Mutations in a minibinder against a PBS lyase HEAT-like repeat protein

The site on this PBS lyase HEAT-like repeat protein from Methanomicrobiales posed a problem of mixed chemistry. Its largely helical surface combined small and branched hydrophobic side chains with both acidic and basic ones, so a binder had to cover nonpolar patches while accommodating charges of either sign. All structures and binding outcomes described here were computed, and none was measured.

Target sequence: MSLEWQGQEYSVLPRGGVYDLISAAQSGADSETRQRAVAALGKSGDPRAVRPVADLLYDADPEIRLASAIALGLLRSGRPVDDLVARLRDRTEHAAIREQAAVALTAIRSTGAVCGLREFAADGNEDDALRTRTENLLKGIGAKEMSSGP

Starting 74-residue minibinder: SRRRRSLRMQLRLPWVALRILDPEDEEENRRADRLLEEASRGIESGDFAAAERALDALSEIVQQRVAAWQRRNQ

The two are predicted to dock like this:
């Protein structure tokens, strides 16, 4: 269920705009309300969402942490790269969330994001499946960069 | 069992991701729904290999939806 806007999708922002969504993501009554707000923030493309969503990478609810990683990939800001690398490298974190941190870093494609992915993939102490996934993501970046030229 | 409980948690996360990310088309969305059902069925019946295969396929769908969104917003 979308946030209470007459059955319309969050692509049409509510009256309070991005700040109502930030408030719902931080303080919503239940996990589903918060997840929908985080999703809408990611889809909004609004740079004011970046810091609040990045902070939610550390939320107690793993569903919110996952939603936040996805939303940061949709926003594509380089500001939370260190936070996303920290999620990717946190061995106590759920595999699905670690994977989404890698996907978000791929979407961002900044120098820091690519370096973080490369360092993770090259680290023999990390989980083999996640390293392989990260290598495959990096191959996709390399192919696009070559085809784009200078 | 501990493995069953772990897999149930692992299933919750792709489910959340699929609710956030728009399906590419009806066929892909129906496939995602079938995989969610297959994973749930495998978990509850104790066919954990089947559950893990379905979870892997769901992970690929999530990644494809992210990529599709990126293409639309380049």
């Amino acid at each position: 269920m979308s946030l209470e806007w007459q059955g319309q999708e969050y692509s049409v922002l509510p009256r309070g705009g991005v700040y109502d969504l930030i408030s719902a993501a931080q303080s919503g009554a239940d996990s589903e309300t918060r997840q929908r707000a985080v999703a809408a923030l990611g889809k909004s493309g609004d740079p004011r969402a970046v810091r609040p969503v990045a902070d939610l990478l550390y939320d107690a609810d793993p569903e919110i942490r996952l939603a936040s990683a996805i939303a940061l990939g949709l926003l594509r800001s380089g500001r939370p790269v260190d936070d996303l690398v920290a999620r990717l490298r946190d061995r106590t974190e759920h595999a699905a969330i670690r994977e989404q941190a890698a996907v978000a870093l791929t979407a961002i494609r900044s120098t820091g994001a690519v370096c973080g992915l490369r360092e993770f993939a090259a680290d023999g102490n990390e989980d083999d499946a996640l390293r392989t996934r990260t290598e495959n993501l990096l191959k996709g970046i390399g192919a696009k960069e070559m085809s784009s030229g200078p | 069992s501990r493995r069953r409980r772990s897999l149930r948690m692992q299933l919750r996360l792709p489910w959340v991701a699929l609710r956030i990310l728009d399906p590419e088309d009806e066929e892909e969305n129906r496939r995602a729904d079938r995989l969610l059902e297959e994973a749930s069925r495998g978990i509850e019946s104790g066919d954990f290999a089947a559950a893990e295969r379905a979870l892997d396929a769901l992970s690929e769908i999530v990644q494809q939806r992210v990529a599709a969104w990126q293409r639309r917003n380049q």

In the starting model, the binder's first helix laid Leu13, Val16 and Ile20 against the target, while its Arg12 and Arg19 paired with target Glu63 and Glu32. Its third helix ran past target Glu99, Val103 and Leu74. Each candidate was made from the best design so far and compared with it. Mutated residues always belong to the binder.

The first candidate carried phenylalanine in place of Met9 and threonine in place of Val62, and gave a large predicted loss. Met9, in the first helix, had rested against target His94, and Val62, in the third, had only grazed target Gln100. No reliable pose emerged. A rigid ring may have fitted less well than flexible methionine, but the two mutations could not be separated.

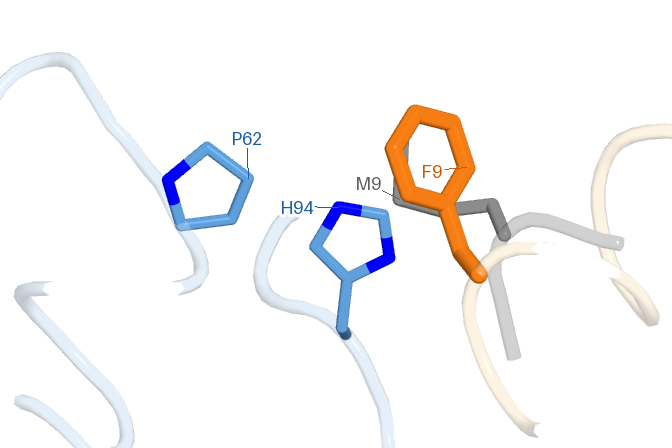
Phenylalanine in place of Met9, overlaid on the earlier pose near target Pro62 and His94, with the old side chain gray, the new one orange and target residues blue. Here and below, any dashes link polar atoms that lie close in one sampled model; the description keeps to bonds found in a majority of the models.

With lysine in place of Arg12, the binder was predicted to bind more weakly. Lysine kept the salt bridge to target Glu63, but the pose shifted, and binder Leu13, Ser59 and Gln63 each lost a contact. Positive charge alone was apparently insufficient; arginine's longer reach and broader guanidinium group may have mattered too.

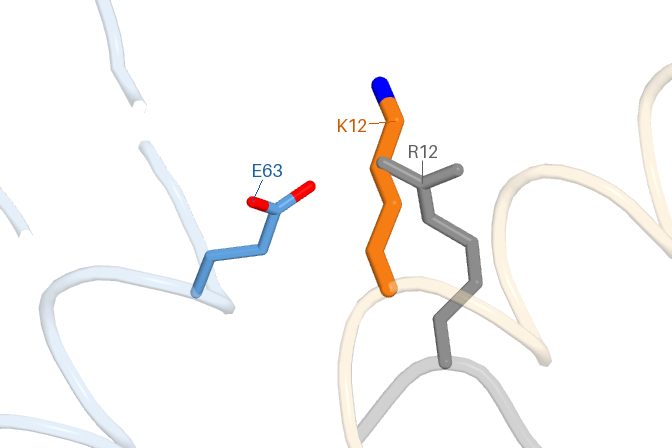
Lysine in place of Arg12, with target Glu63.

Valine in place of Leu13, together with phenylalanine in place of Asp22, led to a predicted loss. Leu13 had filled a pocket lined by target Pro62, Glu63, Leu66, His94, Ala96 and Ile97, whereas the shorter valine reached only Leu66 in a shifted pose. In the loop after the first helix, Phe22 traded a salt bridge with target Lys43 for contact with target Leu74. Either change could have been costly.

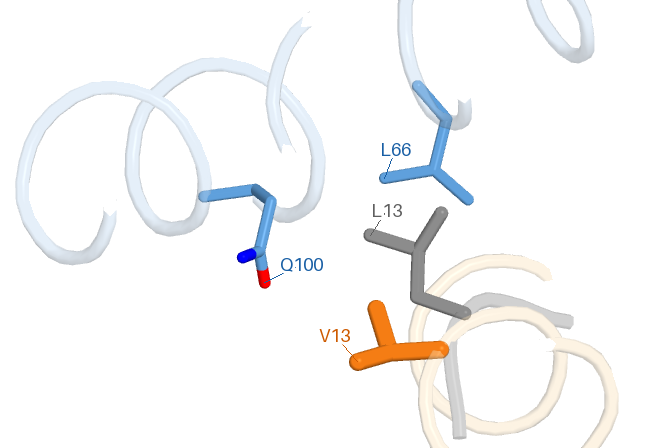
Valine in place of Leu13 near target Leu66 and Gln100, with the old binder overlaid on the new pose.

Combining phenylalanine in place of Arg12 with valine in place of Ile20 produced a large predicted loss, and the complex could not be modelled with confidence. Phenylalanine could not replace the salt bridge to target Glu63, and valine offered less surface than isoleucine to the patch of target Ala39, Ala67 and Ile70. Their separate shares were unknown.

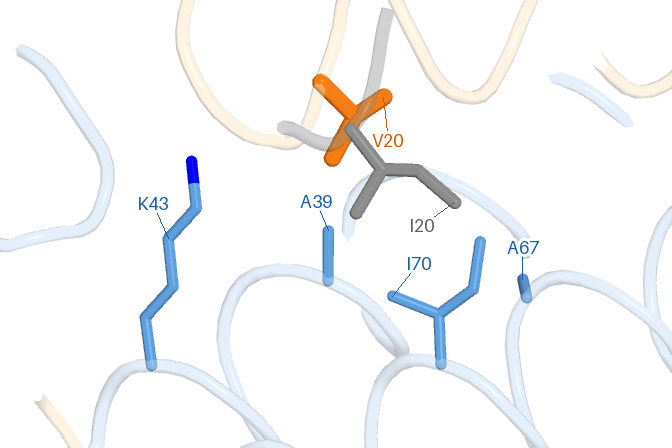
Valine in place of Ile20, overlaid on the earlier pose near target Ala39, Lys43, Ala67 and Ile70.

A candidate with methionine in place of Arg19 was predicted to bind much more weakly. Arg19 had formed a salt bridge with target Glu32 while lying close to the like charge of target Arg36. The neutral replacement yielded no dependable pose, suggesting that the attraction had outweighed the repulsion.

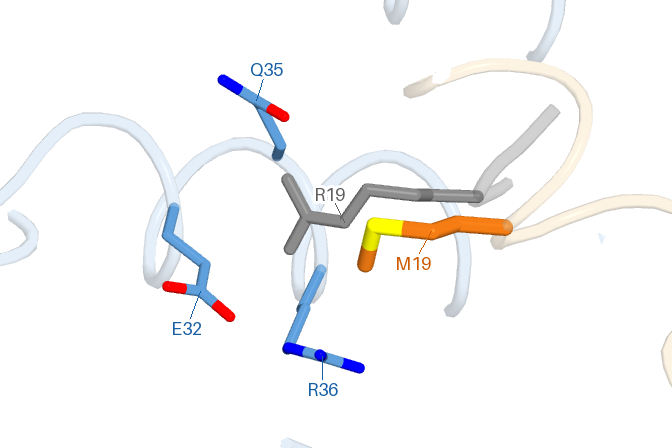
Methionine in place of Arg19, overlaid on the earlier pose near target Glu32, Gln35 and Arg36.

Tryptophan in place of Leu13 and valine in place of Leu21 together brought a large predicted loss, with no well-defined complex. The indole ring was plausibly too bulky for the pocket that had held leucine, although shortening loop residue Leu21 might also have removed its contact with target Ile70.

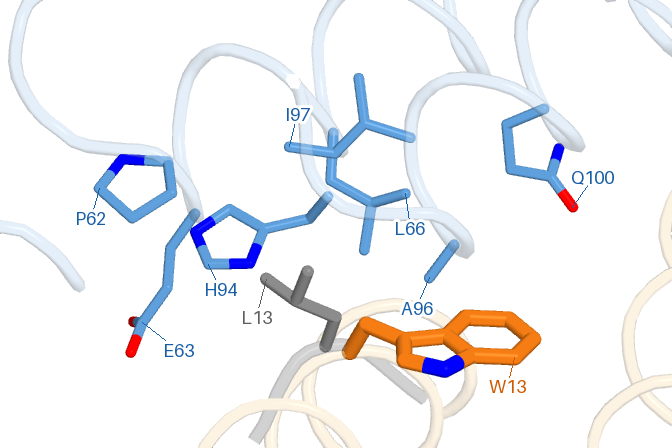
Tryptophan in place of Leu13, overlaid on the earlier pose among target Pro62, Glu63, Leu66, His94, Ala96, Ile97 and Gln100.

Glycine in place of Ala57, paired with tyrosine in place of Asn73, gave a predicted gain. Neither original residue, both in the third helix, had held a steady target contact. Gly57 still had none, but the backbone of Tyr73 hydrogen-bonded to target Arg76. Elsewhere, binder Arg19 met target Trp5, and binder Gln63 left target Val103. The new bond did not involve the tyrosine ring, and neither mutation could be credited alone. Both were carried forward.

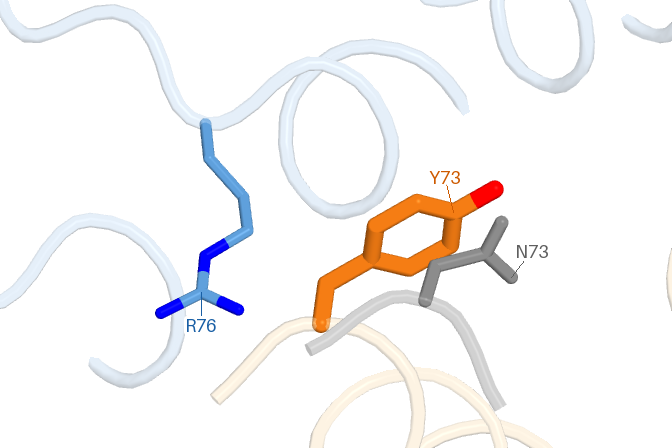
Tyrosine in place of Asn73, with target Arg76.

For glutamate in place of Arg12, the outcome was a large predicted loss. No trustworthy pose was obtained. The mutation put a negative charge where arginine had paired with target Glu63, probably turning attraction into repulsion.

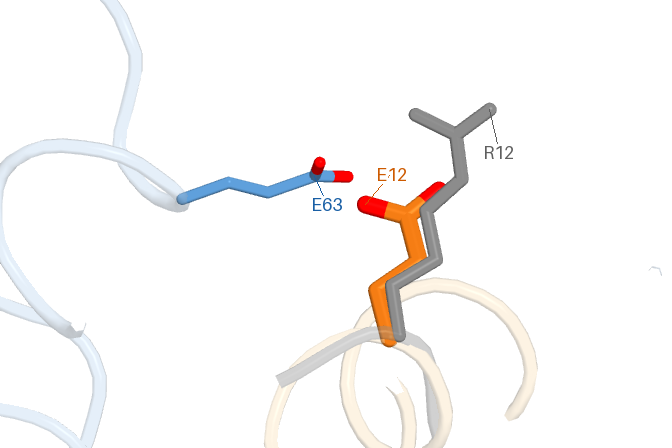
Glutamate in place of Arg12, overlaid on the earlier pose near target Glu63.

The candidate with alanine in place of both Leu13 and Leu21 was predicted to bind far more weakly, and its placement on the target was uncertain. Methyl groups would have left the pocket beside target Leu66 mostly empty and target Ile70 less covered, so lost hydrophobic packing at either position was a likely cause.

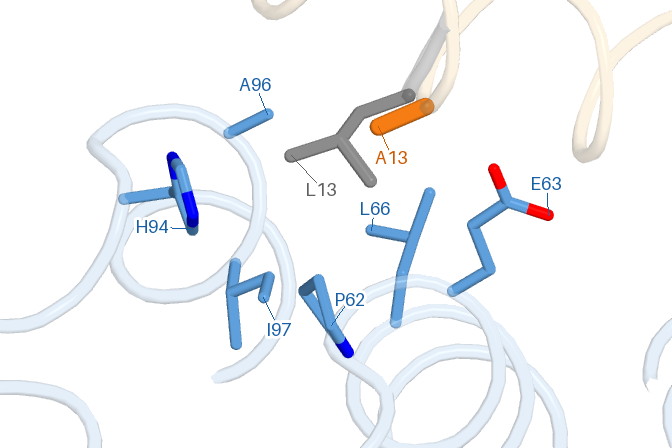
Alanine in place of Leu13, overlaid on the earlier pose among target Pro62, Glu63, Leu66, His94, Ala96 and Ile97.

With asparagine in place of Val66, the binder was predicted to bind more tightly. Valine had touched target Val103 from the third helix; asparagine retained that contact and added a hydrogen bond to target Gln100. A small amide appeared to suit this boundary between polar and nonpolar surface. Near the target's N-terminus, the backbone of binder Leu18 gained a hydrogen bond to Gln6, while binder Trp15 lost contact with Ser2. This candidate became the best design so far.

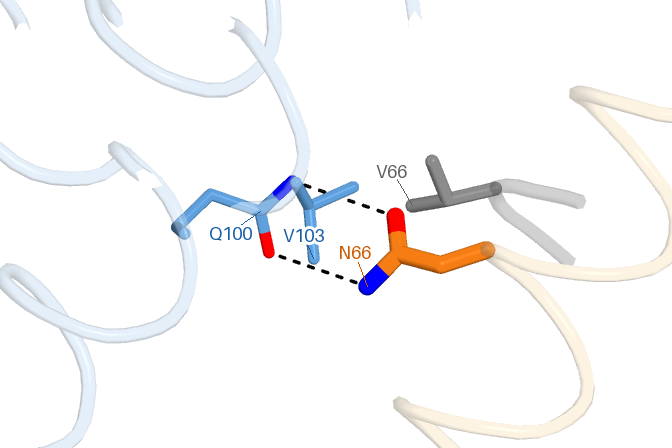
Asparagine in place of Val66, with target Gln100 and Val103.

Isoleucine in place of Gln63 left predicted binding essentially unchanged. Glutamine had hydrogen-bonded to target Glu99 and touched target Arg133, whereas isoleucine only lay against Glu99. Binder Ser59 picked up a hydrogen bond to that glutamate, perhaps compensating, although binder Arg12 and Gln70 each lost a contact. The mutation was not kept.

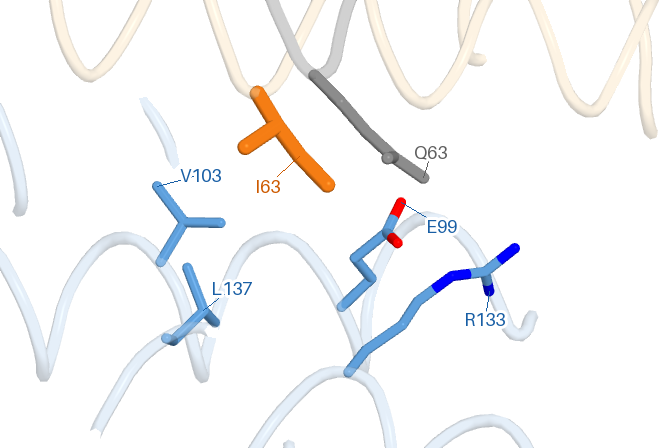
Isoleucine in place of Gln63, with target Glu99, Val103, Arg133 and Leu137.

A large predicted loss followed from serine in place of Leu18 and histidine in place of Asn66. Ser18, in the first helix, retained neither leucine's contact with target Leu3 nor the backbone bond to target Gln6. His66 still touched target Val103 but no longer bonded to Gln100. The pose shifted, and binder Leu11 and Trp15 also lost contacts with the target's N-terminus, so the cost could not be assigned to one position.

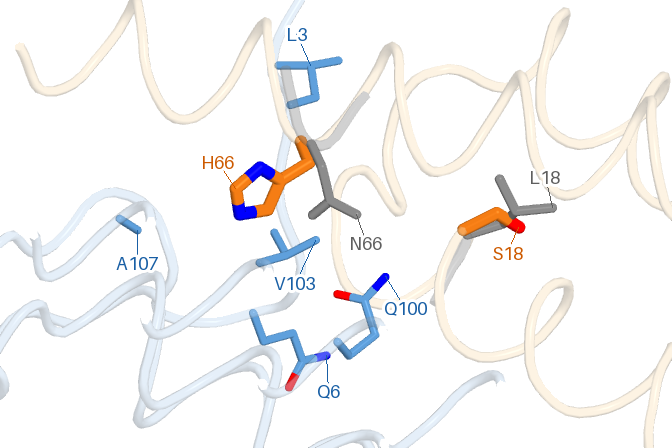
Histidine in place of Asn66 and serine in place of Leu18, with target Leu3, Gln6, Gln100, Val103 and Ala107.

When valine in place of Leu13 was combined with arginine in place of Asn66, the binder was predicted to bind much more weakly. In a displaced pose, Val13 touched only target Ala96 and Gln100, and the long Arg66 merely brushed target Gln100 and Val103. Valine had again failed to reproduce leucine's packing, though the missing Asn66 hydrogen bond may also have contributed.

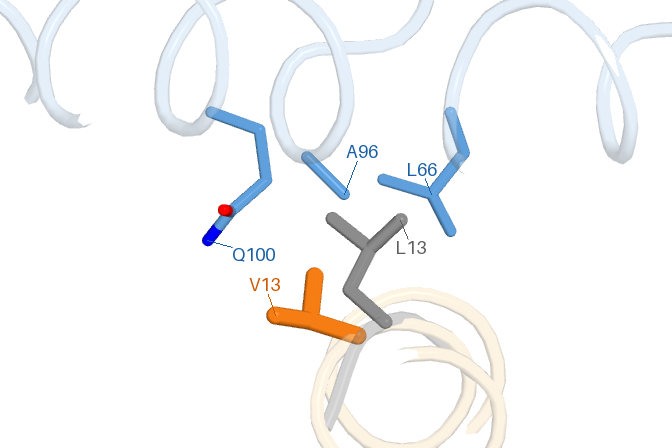
Valine in place of Leu13 near target Leu66, Ala96 and Gln100, with the old binder overlaid on the new pose.

Glutamate in place of Arg12 and serine in place of Arg19 resulted in a large predicted loss and no credible pose. The pair removed the partners of target Glu63 and Glu32, along with the long side chain that had reached target Leu3 and Trp5 from position 19. This agreed with the earlier single mutations of each arginine.

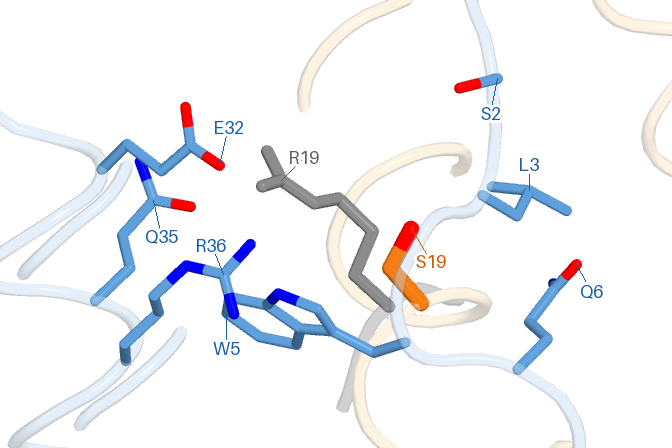
Serine in place of Arg19, overlaid on the earlier pose near target Ser2, Leu3, Trp5, Gln6, Glu32, Gln35 and Arg36.

Methionine in place of Leu36, in the second helix, gave a predicted loss. Leucine had rested on target Leu3, but methionine made no lasting target contact. Binder Pro23 and Asn29 also lost touch with target Gln6, and binder Gln63 lost its bond to target Glu99. The branched leucine may have steadied the target's N-terminal segment better.

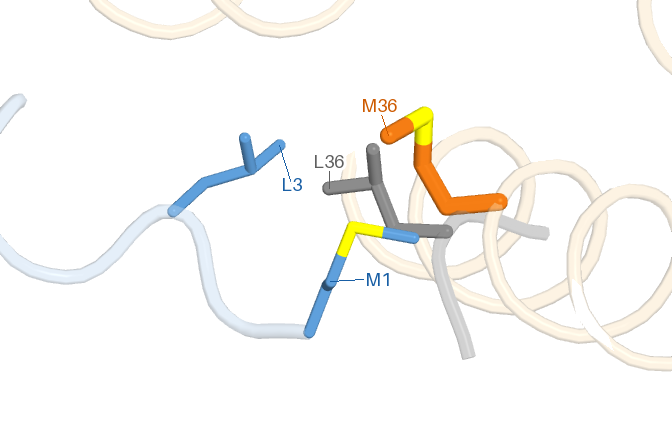
Methionine in place of Leu36, with target Met1 and Leu3.

The candidate carrying asparagine in place of Gln10 and tyrosine in place of Pro14 was predicted to bind more tightly. Neither first-helix position had previously engaged the target steadily. Asn10 now hydrogen-bonded to the backbone of target Ala95 and Ala96, while Tyr14 packed against Ala96 and hydrogen-bonded to target Glu99. Binder Asp56 gained a salt bridge to target Arg133, and Ser59 and Gln63 regained contacts, although some with target Gln6 and Glu32 disappeared. Removing proline may also have regularized the helix. The mutations were not tested separately, and both were carried forward.

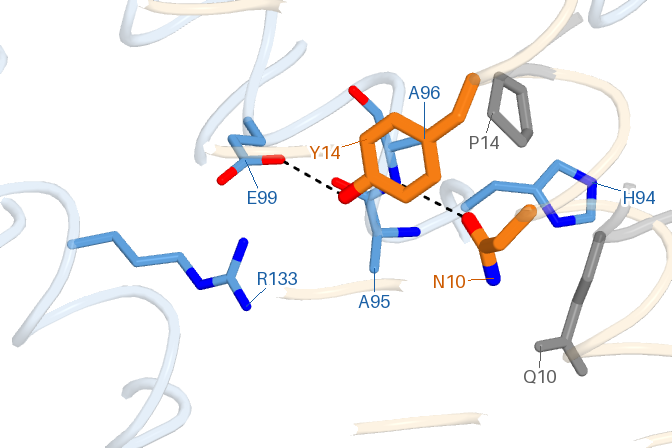
Asparagine in place of Gln10 and tyrosine in place of Pro14, with target His94, Ala95, Ala96, Glu99 and Arg133.

Glutamate in place of Arg31 made no appreciable difference to predicted binding. This second-helix position had no steady target contact with either side chain, which probably explained why reversing its charge was tolerated. Arginine was retained.

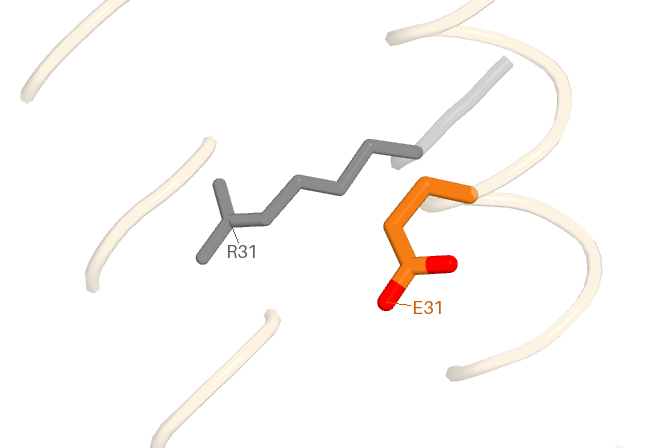
Glutamate in place of Arg31, with no target residue close enough to be drawn.

Isoleucine in place of Leu13 caused a large predicted loss. It kept contact with target Leu66, His94, Ala96 and Ile97 but not with Pro62 or Glu63. Binder Met9 also left target Pro62, and binder Asn10 lost its bonds to the target backbone. Because the two isomers have the same size, this isolated mutation suggested that the pocket was sensitive to where the side chain branched.

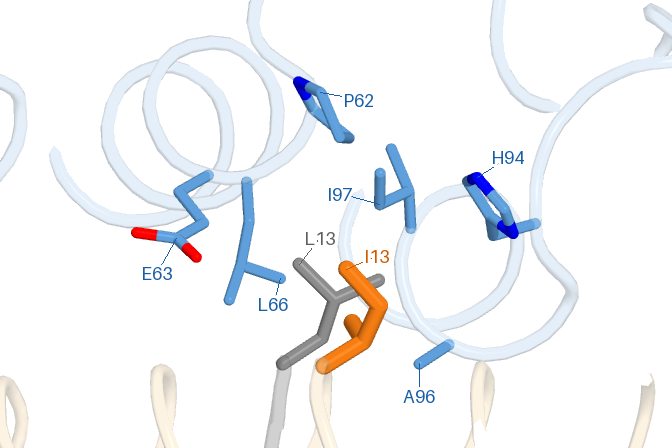
Isoleucine in place of Leu13, with target Pro62, Glu63, Leu66, His94, Ala96 and Ile97.

With methionine in place of Arg12, the binder was predicted to bind more weakly. Methionine still lay against target Glu63 but could not form the salt bridge, suggesting that a long, flexible side chain supplied only part of what arginine had provided.

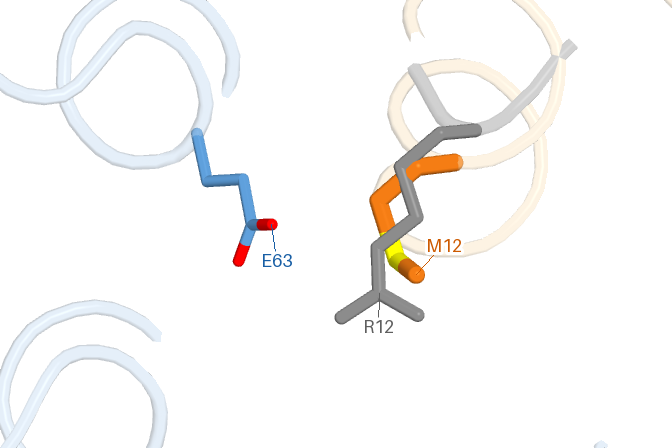
Methionine in place of Arg12, with target Glu63.

The best design overall was the candidate that introduced Asn10 and Tyr14, and it also carried Gly57, Asn66 and Tyr73. It had a confidently modelled interface and was predicted to bind much more tightly than the starting design.

Final sequence: SRRRRSLRMNLRLYWVALRILDPEDEEENRRADRLLEEASRGIESGDFAAAERALDGLSEIVQQRNAAWQRRYQ

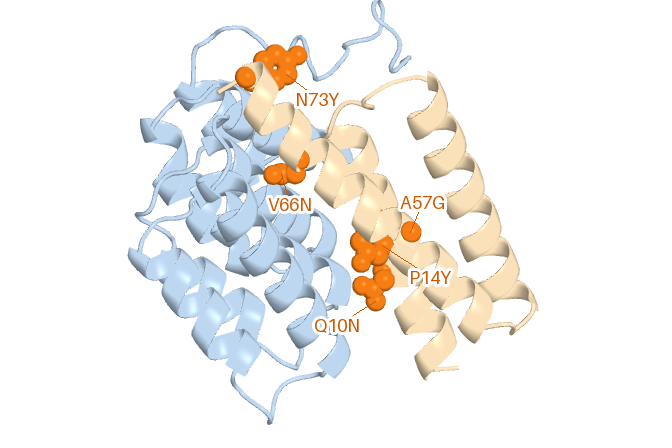
The whole final complex, with the target pale blue, the binder pale orange and side chains that differ from the start as orange spheres.

Taken together, the predictions favored a hydrophobic stripe on the binder's first helix, flanked by positive charges. Leucine at position 13 suited the pocket around target Leu66, His94 and Ile97. Val16 and Ile20 continued the stripe toward target Ile70, although neither was tested alone. Arginine was preferred at position 12, opposite target Glu63, and at position 19, opposite target Glu32.

Around this core, the predictions favored side chains able to hydrogen-bond: Asn10 and Tyr14 as a pair beside target Ala95, Ala96 and Glu99, and a small amide at position 66 beside target Val103. The bonds first seen from Asn66 and Tyr73 were absent from the final model, so those explanations remained tentative. Binder Asp22 and Asp56 matched target Lys43 and Arg133, and leucine was preferred to methionine at position 36, while positions 31 and 63 each tolerated a very different residue. The predictions argued most clearly against changing the size or branching of Leu13, neutralizing either interface arginine, or placing an acid opposite target Glu63.